A leucine on a helix of the target, flanked by an asparagine and a valine, offers a nonpolar foothold in a site rich in lysines. The target is a vertebrate protein containing the C-terminal domain of large ribosomal subunit protein bL12, and the binder is a helical miniprotein of 93 residues. However plausible, the structures and binding effects described here are predictions, not measurements.

Target sequence: MLNIPDMGMLQMAGASTRPAEGAAEADDEDVPLKLEKTHFTVRLTEIKGSDKVKLIKEVKACIPGINLVQAKKLVESLPQEIKANVVKEEAETLKASLEAAGGGVVVD

Starting binder: SHPAKRAIRRDARELEREARKKNPDKRKQIRIHRRIIMNAVRYVREGGSARARQLARNLRGMIPLILEVPGRPDDFRDVMLDAIQVSRQVAND

A model of the two together, with the target as the first chain:
């Protein structure tokens, strides 16, 4: 039989005597630098309401320069990006207005 | 200017006048819209730009919206006002 030293297994047994605790309640307390996301993309992902015309009108209102047919095409080919690179406040405003019009919205 | 563009301008004015009435005639508006589409297609065939071609497709695509909003006068009016804007963009190509 191979007389394999327990170096590898010893490391599992000894060093990992508490490997479950090595998951360490990872409080993430020591994340010293955190880059906050400053710009967001608003995506319309689904139609939740029964009033598709209401959602189409709101999409047109959210995107400068499009007409109602362009907005209809967006609503009929979900998921679609509505606006990219907007600040958090604008992203939440767009999300709220699209959700009020019956849209499912993701901000990322 | 191209005769089809002039016809579109005339029809856009007529369509807007009807759409803004207190008691607009929906069938008349649909007839005018169809006439605008016919002239937009003619203009596109006779040398309209790629932009005009896309706008003409948009005008045709408004027919389903027009048919889906019966019984909601404000929504029908909004669709027609948008169609007028697109029509003027074709005429200004």
């Amino acid at each position: 039989m191979l007389n394999i030293p327990d170096m590898g297994m010893l490391q599992m047994a000894g060093a990992s005597t508490r490997p479950a605790e090595g998951a360490a309640e990872a409080d993430d307390e020591d994340v010293p630098l955190k880059l906050e996301k400053t710009h967001f993309t608003v995506r319309l992902t689904e139609i939740k309401g029964s009033d598709k015309v209401k959602l189409i009108k709101e999409v047109k209102a959210c995107i400068p320069g499009i007409n109602l047919v362009q907005a209809k095409k967006l609503v009929e080919s979900l998921p679609q990006e509505i606006k990219a690179n907007v600040v958090k406040e604008e992203a939440e405003t767009l999300k709220a207005s699209l959700e009020a019009a019956g849209g499912g919205v993701v901000v990322d | 200017s191209h005769p089809a563009k002039r016809a579109i301008r005339r029809d856009a004015r007529e369509l807007e006048r009807e759409a803004r009435k207190k008691n607009p005639d929906k069938r008349k508006q649909i007839r005018i819209h169809r006439r605008i589409i016919m002239n937009a297609v003619r203009y596109v065939r006779e040398g309209g730009s790629a932009r005009a071609r896309q706008l003409a497709r948009n005008l045709r695509g408004m027919i389903p919206l027009i048919l889906e909003v019966p019984g909601r006068p404000d929504d029908f009016r909004d669709v027609m006002l948008d169609a007028i804007q697109v029509s003027r963009q074709v005429a200004n190509d």

That leucine, target L68, meets binder L65 on helix 3 and V79 and D82 on helix 4. Binder M62 rests against target V69, and V86 against target N67. Salt bridges join binder R72 to target D51, and binder D75 and D78 to target K57. This design is the first template, and any mutant that beats the template takes its place.

The first mutant carries L65Y, R72Q and D82E, and comes out behind in the prediction. It has no reliably modelled position on the target. The replacements alter a contact with target L68, the charge facing D51 and a hydrogen bond to the L68 backbone, and any of these might be responsible.

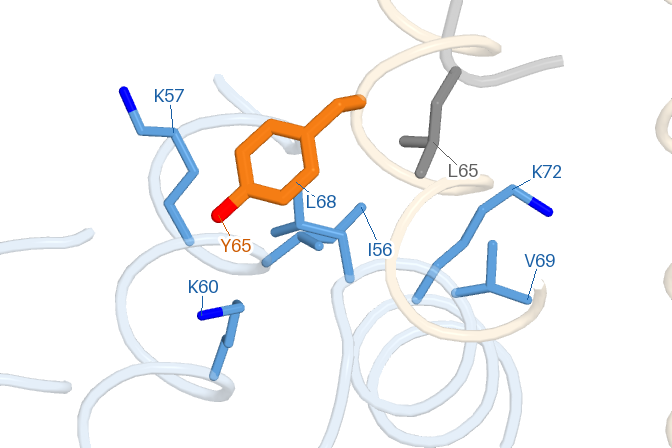
L65Y overlaid on the template's pose near target L68 and K72, with the old side chain gray, the new one orange and target residues blue. In every panel, a dashed line is a polar contact in that particular model; the text counts only contacts that most of the models share.

With I37V, N58D and G61E, the binder comes out far ahead and becomes the template. On helix 3, N58 and G61 only grazed the target. Now D58 hydrogen-bonds to target N67 and Q70, E61 forms a salt bridge with K73, and both lie against V69. Binder V37 makes no steady contact, so one or both acids, which suit this basic surface, probably supply the gain.

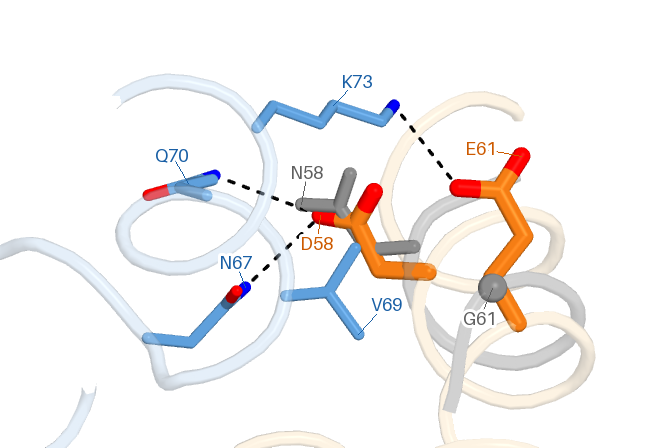
N58D and G61E beside target N67, V69, Q70 and K73.

The pair L65I and D78E falls far behind. Binder E78 keeps the bridge to target K57, whereas I65 leaves target L68 for V69 and K72. Isoleucine branches closer to the backbone than leucine and may fit less well here.

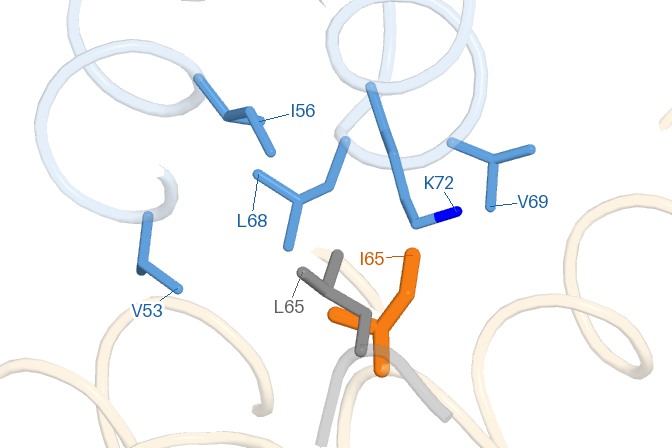
L65I with target L68, V69 and K72.

A4L with M62F comes out ahead in the prediction, and both replacements are kept. Binder M62 touched target N67 and V69; the phenyl ring reaches L68 as well, while binder L65 picks up target K72. Since position 4 lies outside the interface, fuller coverage of the nonpolar patch is the likelier cause.

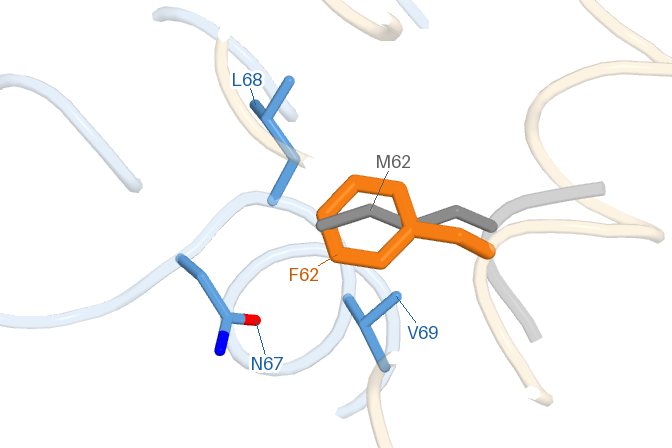
M62F against target N67, L68 and V69.

Combining F62M, D74G and I84V puts the mutant behind. Methionine gives up the ring's contact with target L68. Neither of the other positions engages the target, although glycine could loosen helix 4.

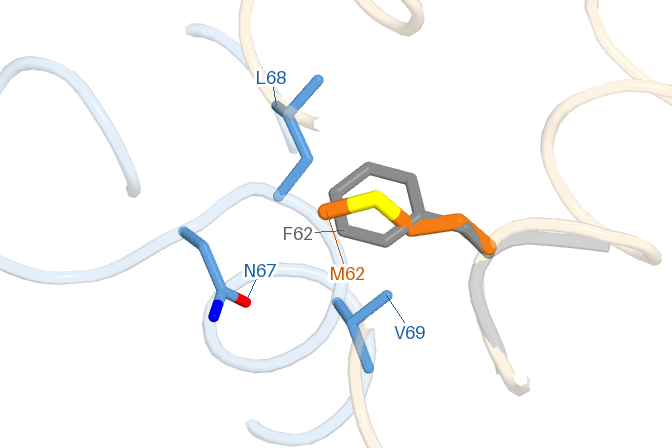
F62M with target N67, L68 and V69.

Paired with N23R, F62M again finishes behind. Position 62 loses target L68, and binder L65 loses target K72, while the new loop arginine finds no steady partner on the target.

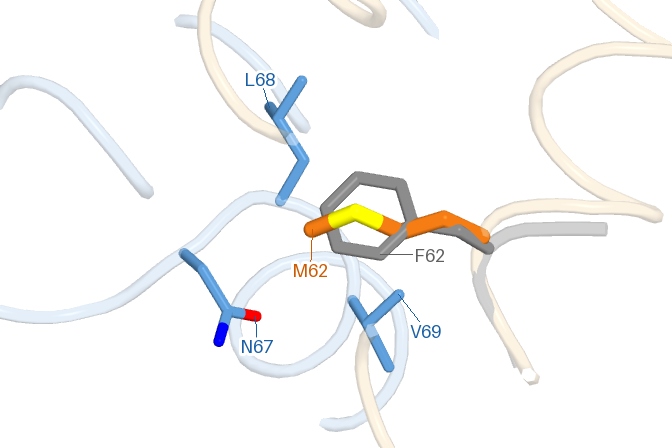
F62M beside target N67, L68 and V69.

A mutant bearing P24L, E46D and F62M also trails the template. Of these positions only 62 is at the interface, and once more it loses target L68. The same result with different companions strengthens the case for phenylalanine.

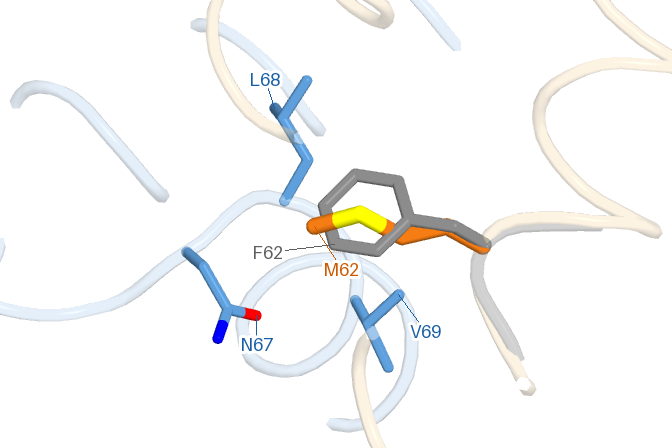
Target N67, L68 and V69 around F62M.

For L55N with F62V, the prediction places the mutant behind. The small valine merely brushes target V69, N55 scarcely reaches target N67, and binder V79 and D82 lose their packing against target L68 and K60, respectively. New salt bridges from binder E68 to target K52 and K72 apparently cannot compensate.

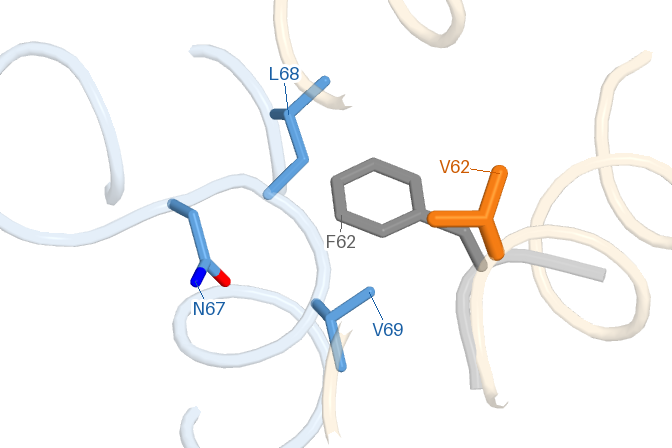
F62V near target N67, L68 and V69.

D58M and E61K together come out far behind, with no dependable model of the complex. In the template, both acids pair with target K73. Methionine cannot reproduce the aspartate's hydrogen bonds, and lysine would bring like charges together, a plausible double penalty.

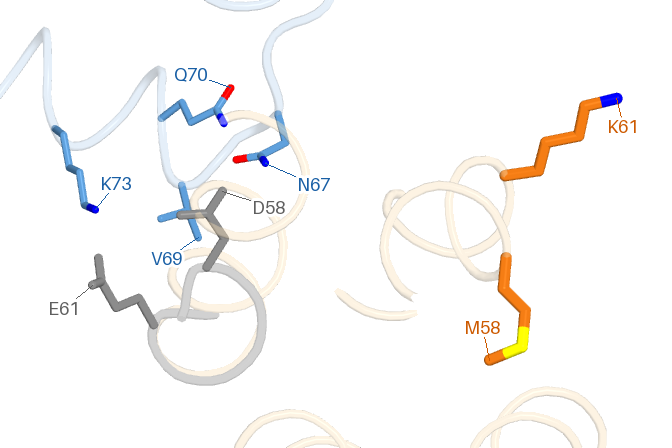
D58M and E61K overlaid on the template's pose, with target N67, Q70 and K73.

The replacements R72Y, V79T and D82S leave the binder far behind, its placement uncertain. They remove the charges that paired with target D51 and K60 and put small hydroxyl-bearing side chains beside L68. Their separate costs cannot be told apart.

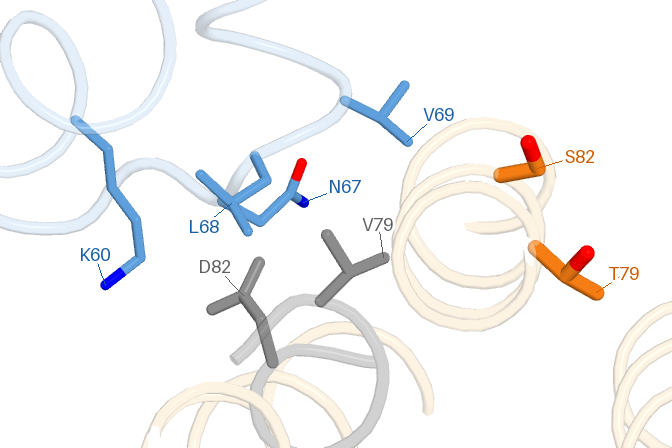
D82S and V79T overlaid on the template's pose near target K60, N67 and L68.

The mutant with E61G, F62Q and P73E comes out behind in the prediction. Glycine forfeits the salt bridge to target K73, and the polar glutamine touches only target V69, where the ring also covered N67 and L68. Binder position 73, at the start of helix 4, has no lasting contact before or after. Either loss on helix 3 could contribute.

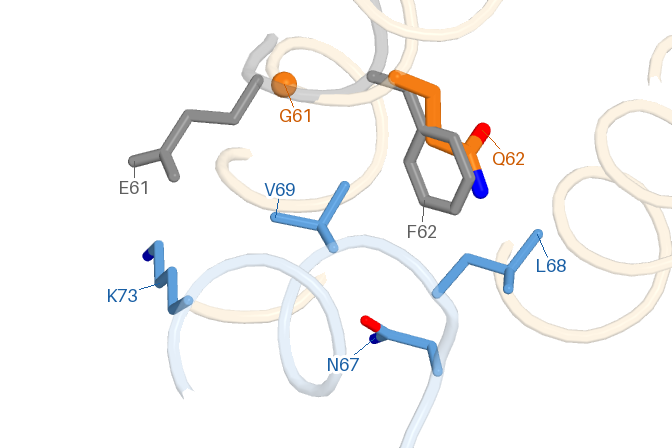
F62Q and E61G with target N67, L68, V69 and K73.

With E68A, P70L and I84V, the mutant comes out ahead, and all three pass into the template. Alanine removes an acid on binder helix 3 that lay close to target E76, which may relieve repulsion. Loop position 70 releases target V53, which binder V69 and R72 now touch, and binder L65 loses target K72. Position 84 stays out of contact. Either charge relief or the rearranged loop could account for the gain.

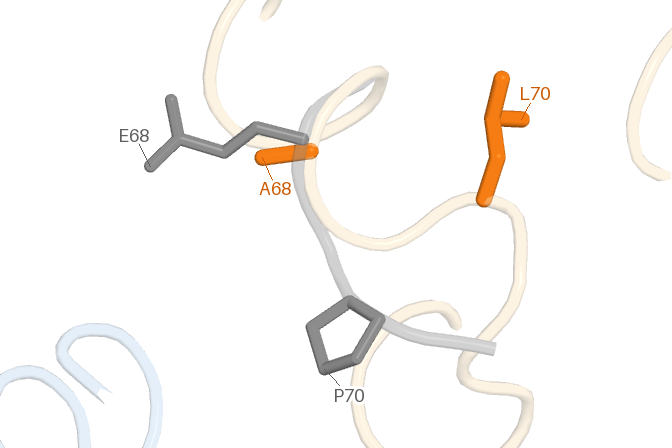
P70L and E68A, with the old binder overlaid on the new pose and no target residue near enough to draw.

Together, F62V, L65F and R72E drop far behind. Binder F65 spans target I56, L68 and K72, but V62 hardly meets target V69, and binder V79 slips off L68. In the loop, E72 loses the arginine's contacts with target D51 and V53, as might be expected when an acid is set opposite another acid. A ring at 65 seems unable to offset these losses.

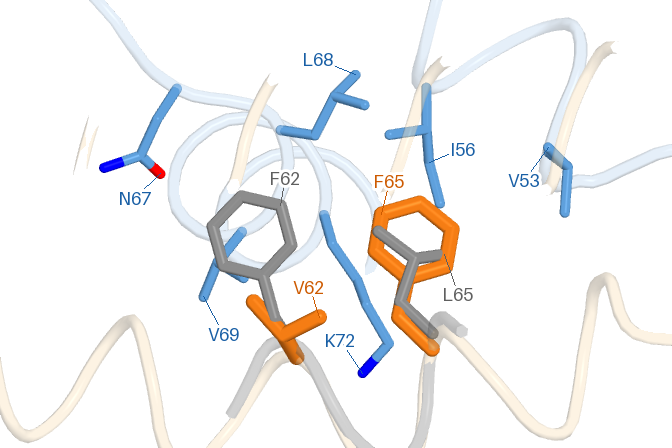
L65F and F62V among target I56, L68, V69 and K72.

D58H, R72L and V86H send the mutant far behind, and no trustworthy pose emerges. In the template, D58 engages target N67, Q70 and K73, R72 pairs with target D51, and V86 rests on target N67. Losing both charges while enlarging the side chain at 86 may unsettle several parts of the interface at once.

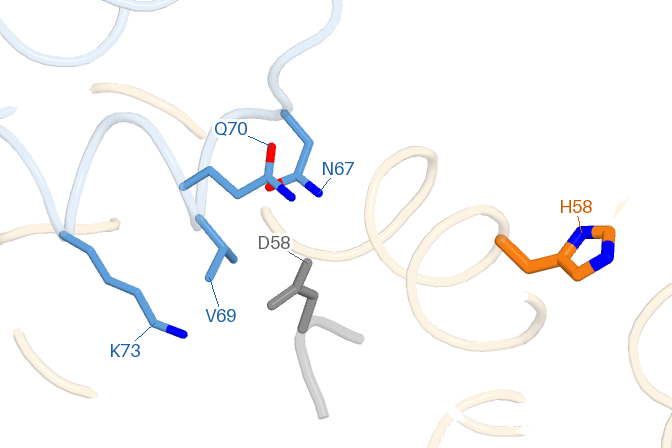
D58H overlaid on the template's pose beside target N67, V69, Q70 and K73.

Given L65I, R72H and D75Q, the binder lands far behind, and its pose shifts. Binder H72 no longer holds target D51 or V53, and the neutral Q75 keeps V53 but loses the bridge to K57. Isoleucine at 65 again misses target L68, touching K72 instead, and binder D82 leaves target N67. The lost ion pairs and the poorer nonpolar fit may both matter.

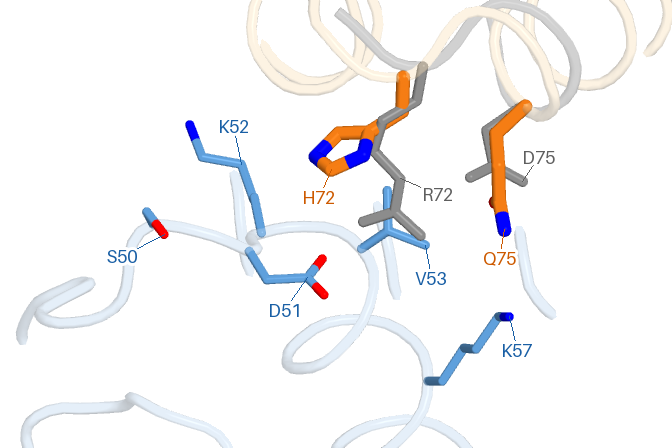
R72H and D75Q near target D51, V53 and K57, with the old binder overlaid on the new pose.

E61G with L67K comes out about level in the prediction, so the template stands. The bridge to target K73 disappears from position 61, and binder F62 loses target L68, while binder position 67 has no steady contact either way. The contacts do not explain why this costs so little. Unless the lysine compensates, E61 appears dispensable, which points to D58 as the more important acid and suggests that the ring at 62 offers more than its touch on L68.

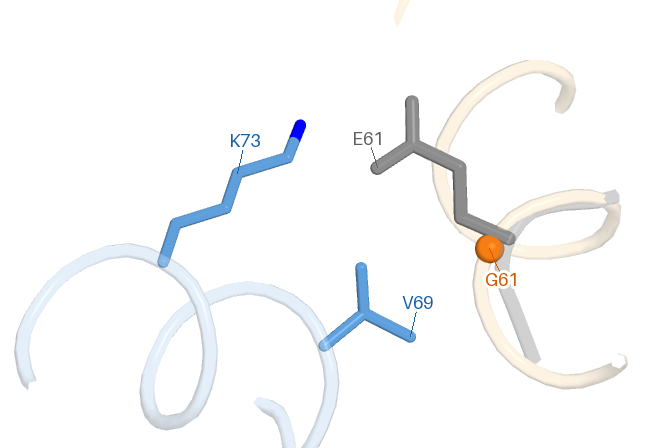
E61G with target V69 and K73.

The combination of F62W, D75P and D78A finishes far behind. Tryptophan touches the same target residues as phenylalanine, but both salt bridges to target K57 vanish, and proline may distort helix 4. Binder R72, V79 and D82 also lose target V53, L68 and N67, respectively. The changes on helix 4 are the likelier cause, though the larger ring is not tested alone.

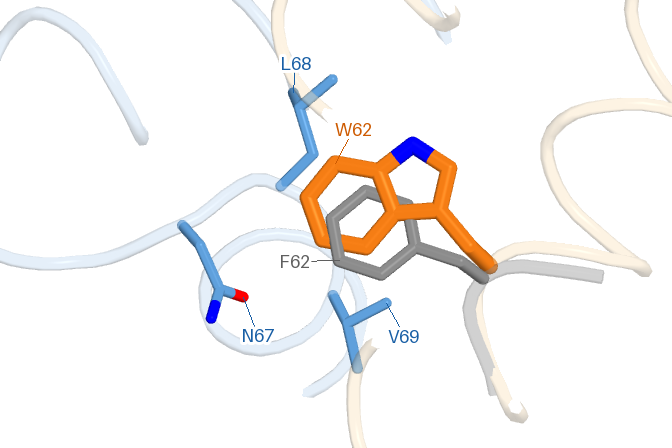
F62W against target N67, L68 and V69.

The best design is the template reached with E68A, P70L and I84V, which also retains A4L, I37V, N58D, G61E and M62F. It comes out far ahead of the starting binder in the prediction, with a confidently modelled interface.

Final binder: SHPLKRAIRRDARELEREARKKNPDKRKQIRIHRRIVMNAVRYVREGGSARARQLARDLREFIPLILAVLGRPDDFRDVMLDAVQVSRQVAND

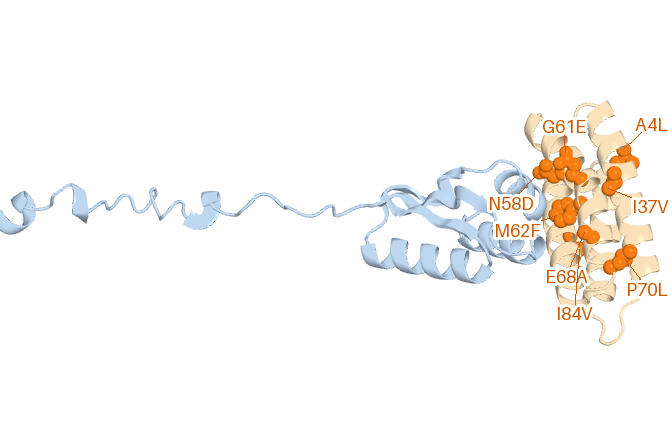
The whole final complex, with the target pale blue, the binder pale orange and side chains that differ from the start as orange spheres.

Against this target, the predictions favor nonpolar cover for L68 and V69, surrounded by complementary charges. On the binder, that means phenylalanine at 62, leucine at 65 and valine at 79, with valines at 69 and 86 against target V53 and N67. They favor aspartate at 58 for target N67, Q70 and K73, arginine at 72 for target D51, acids at 75 and 78 for target K57, and aspartate at 82 for target K60 and the L68 backbone. Glutamate at 61 suits the site but seems optional. Because the replacements come in groups, each preference is an inference. The changes to avoid appear to be a smaller or polar side chain at 62, isoleucine at 65, loss of the charges at 58, 72 or 75, and perhaps an acid at binder position 68, next to target E76.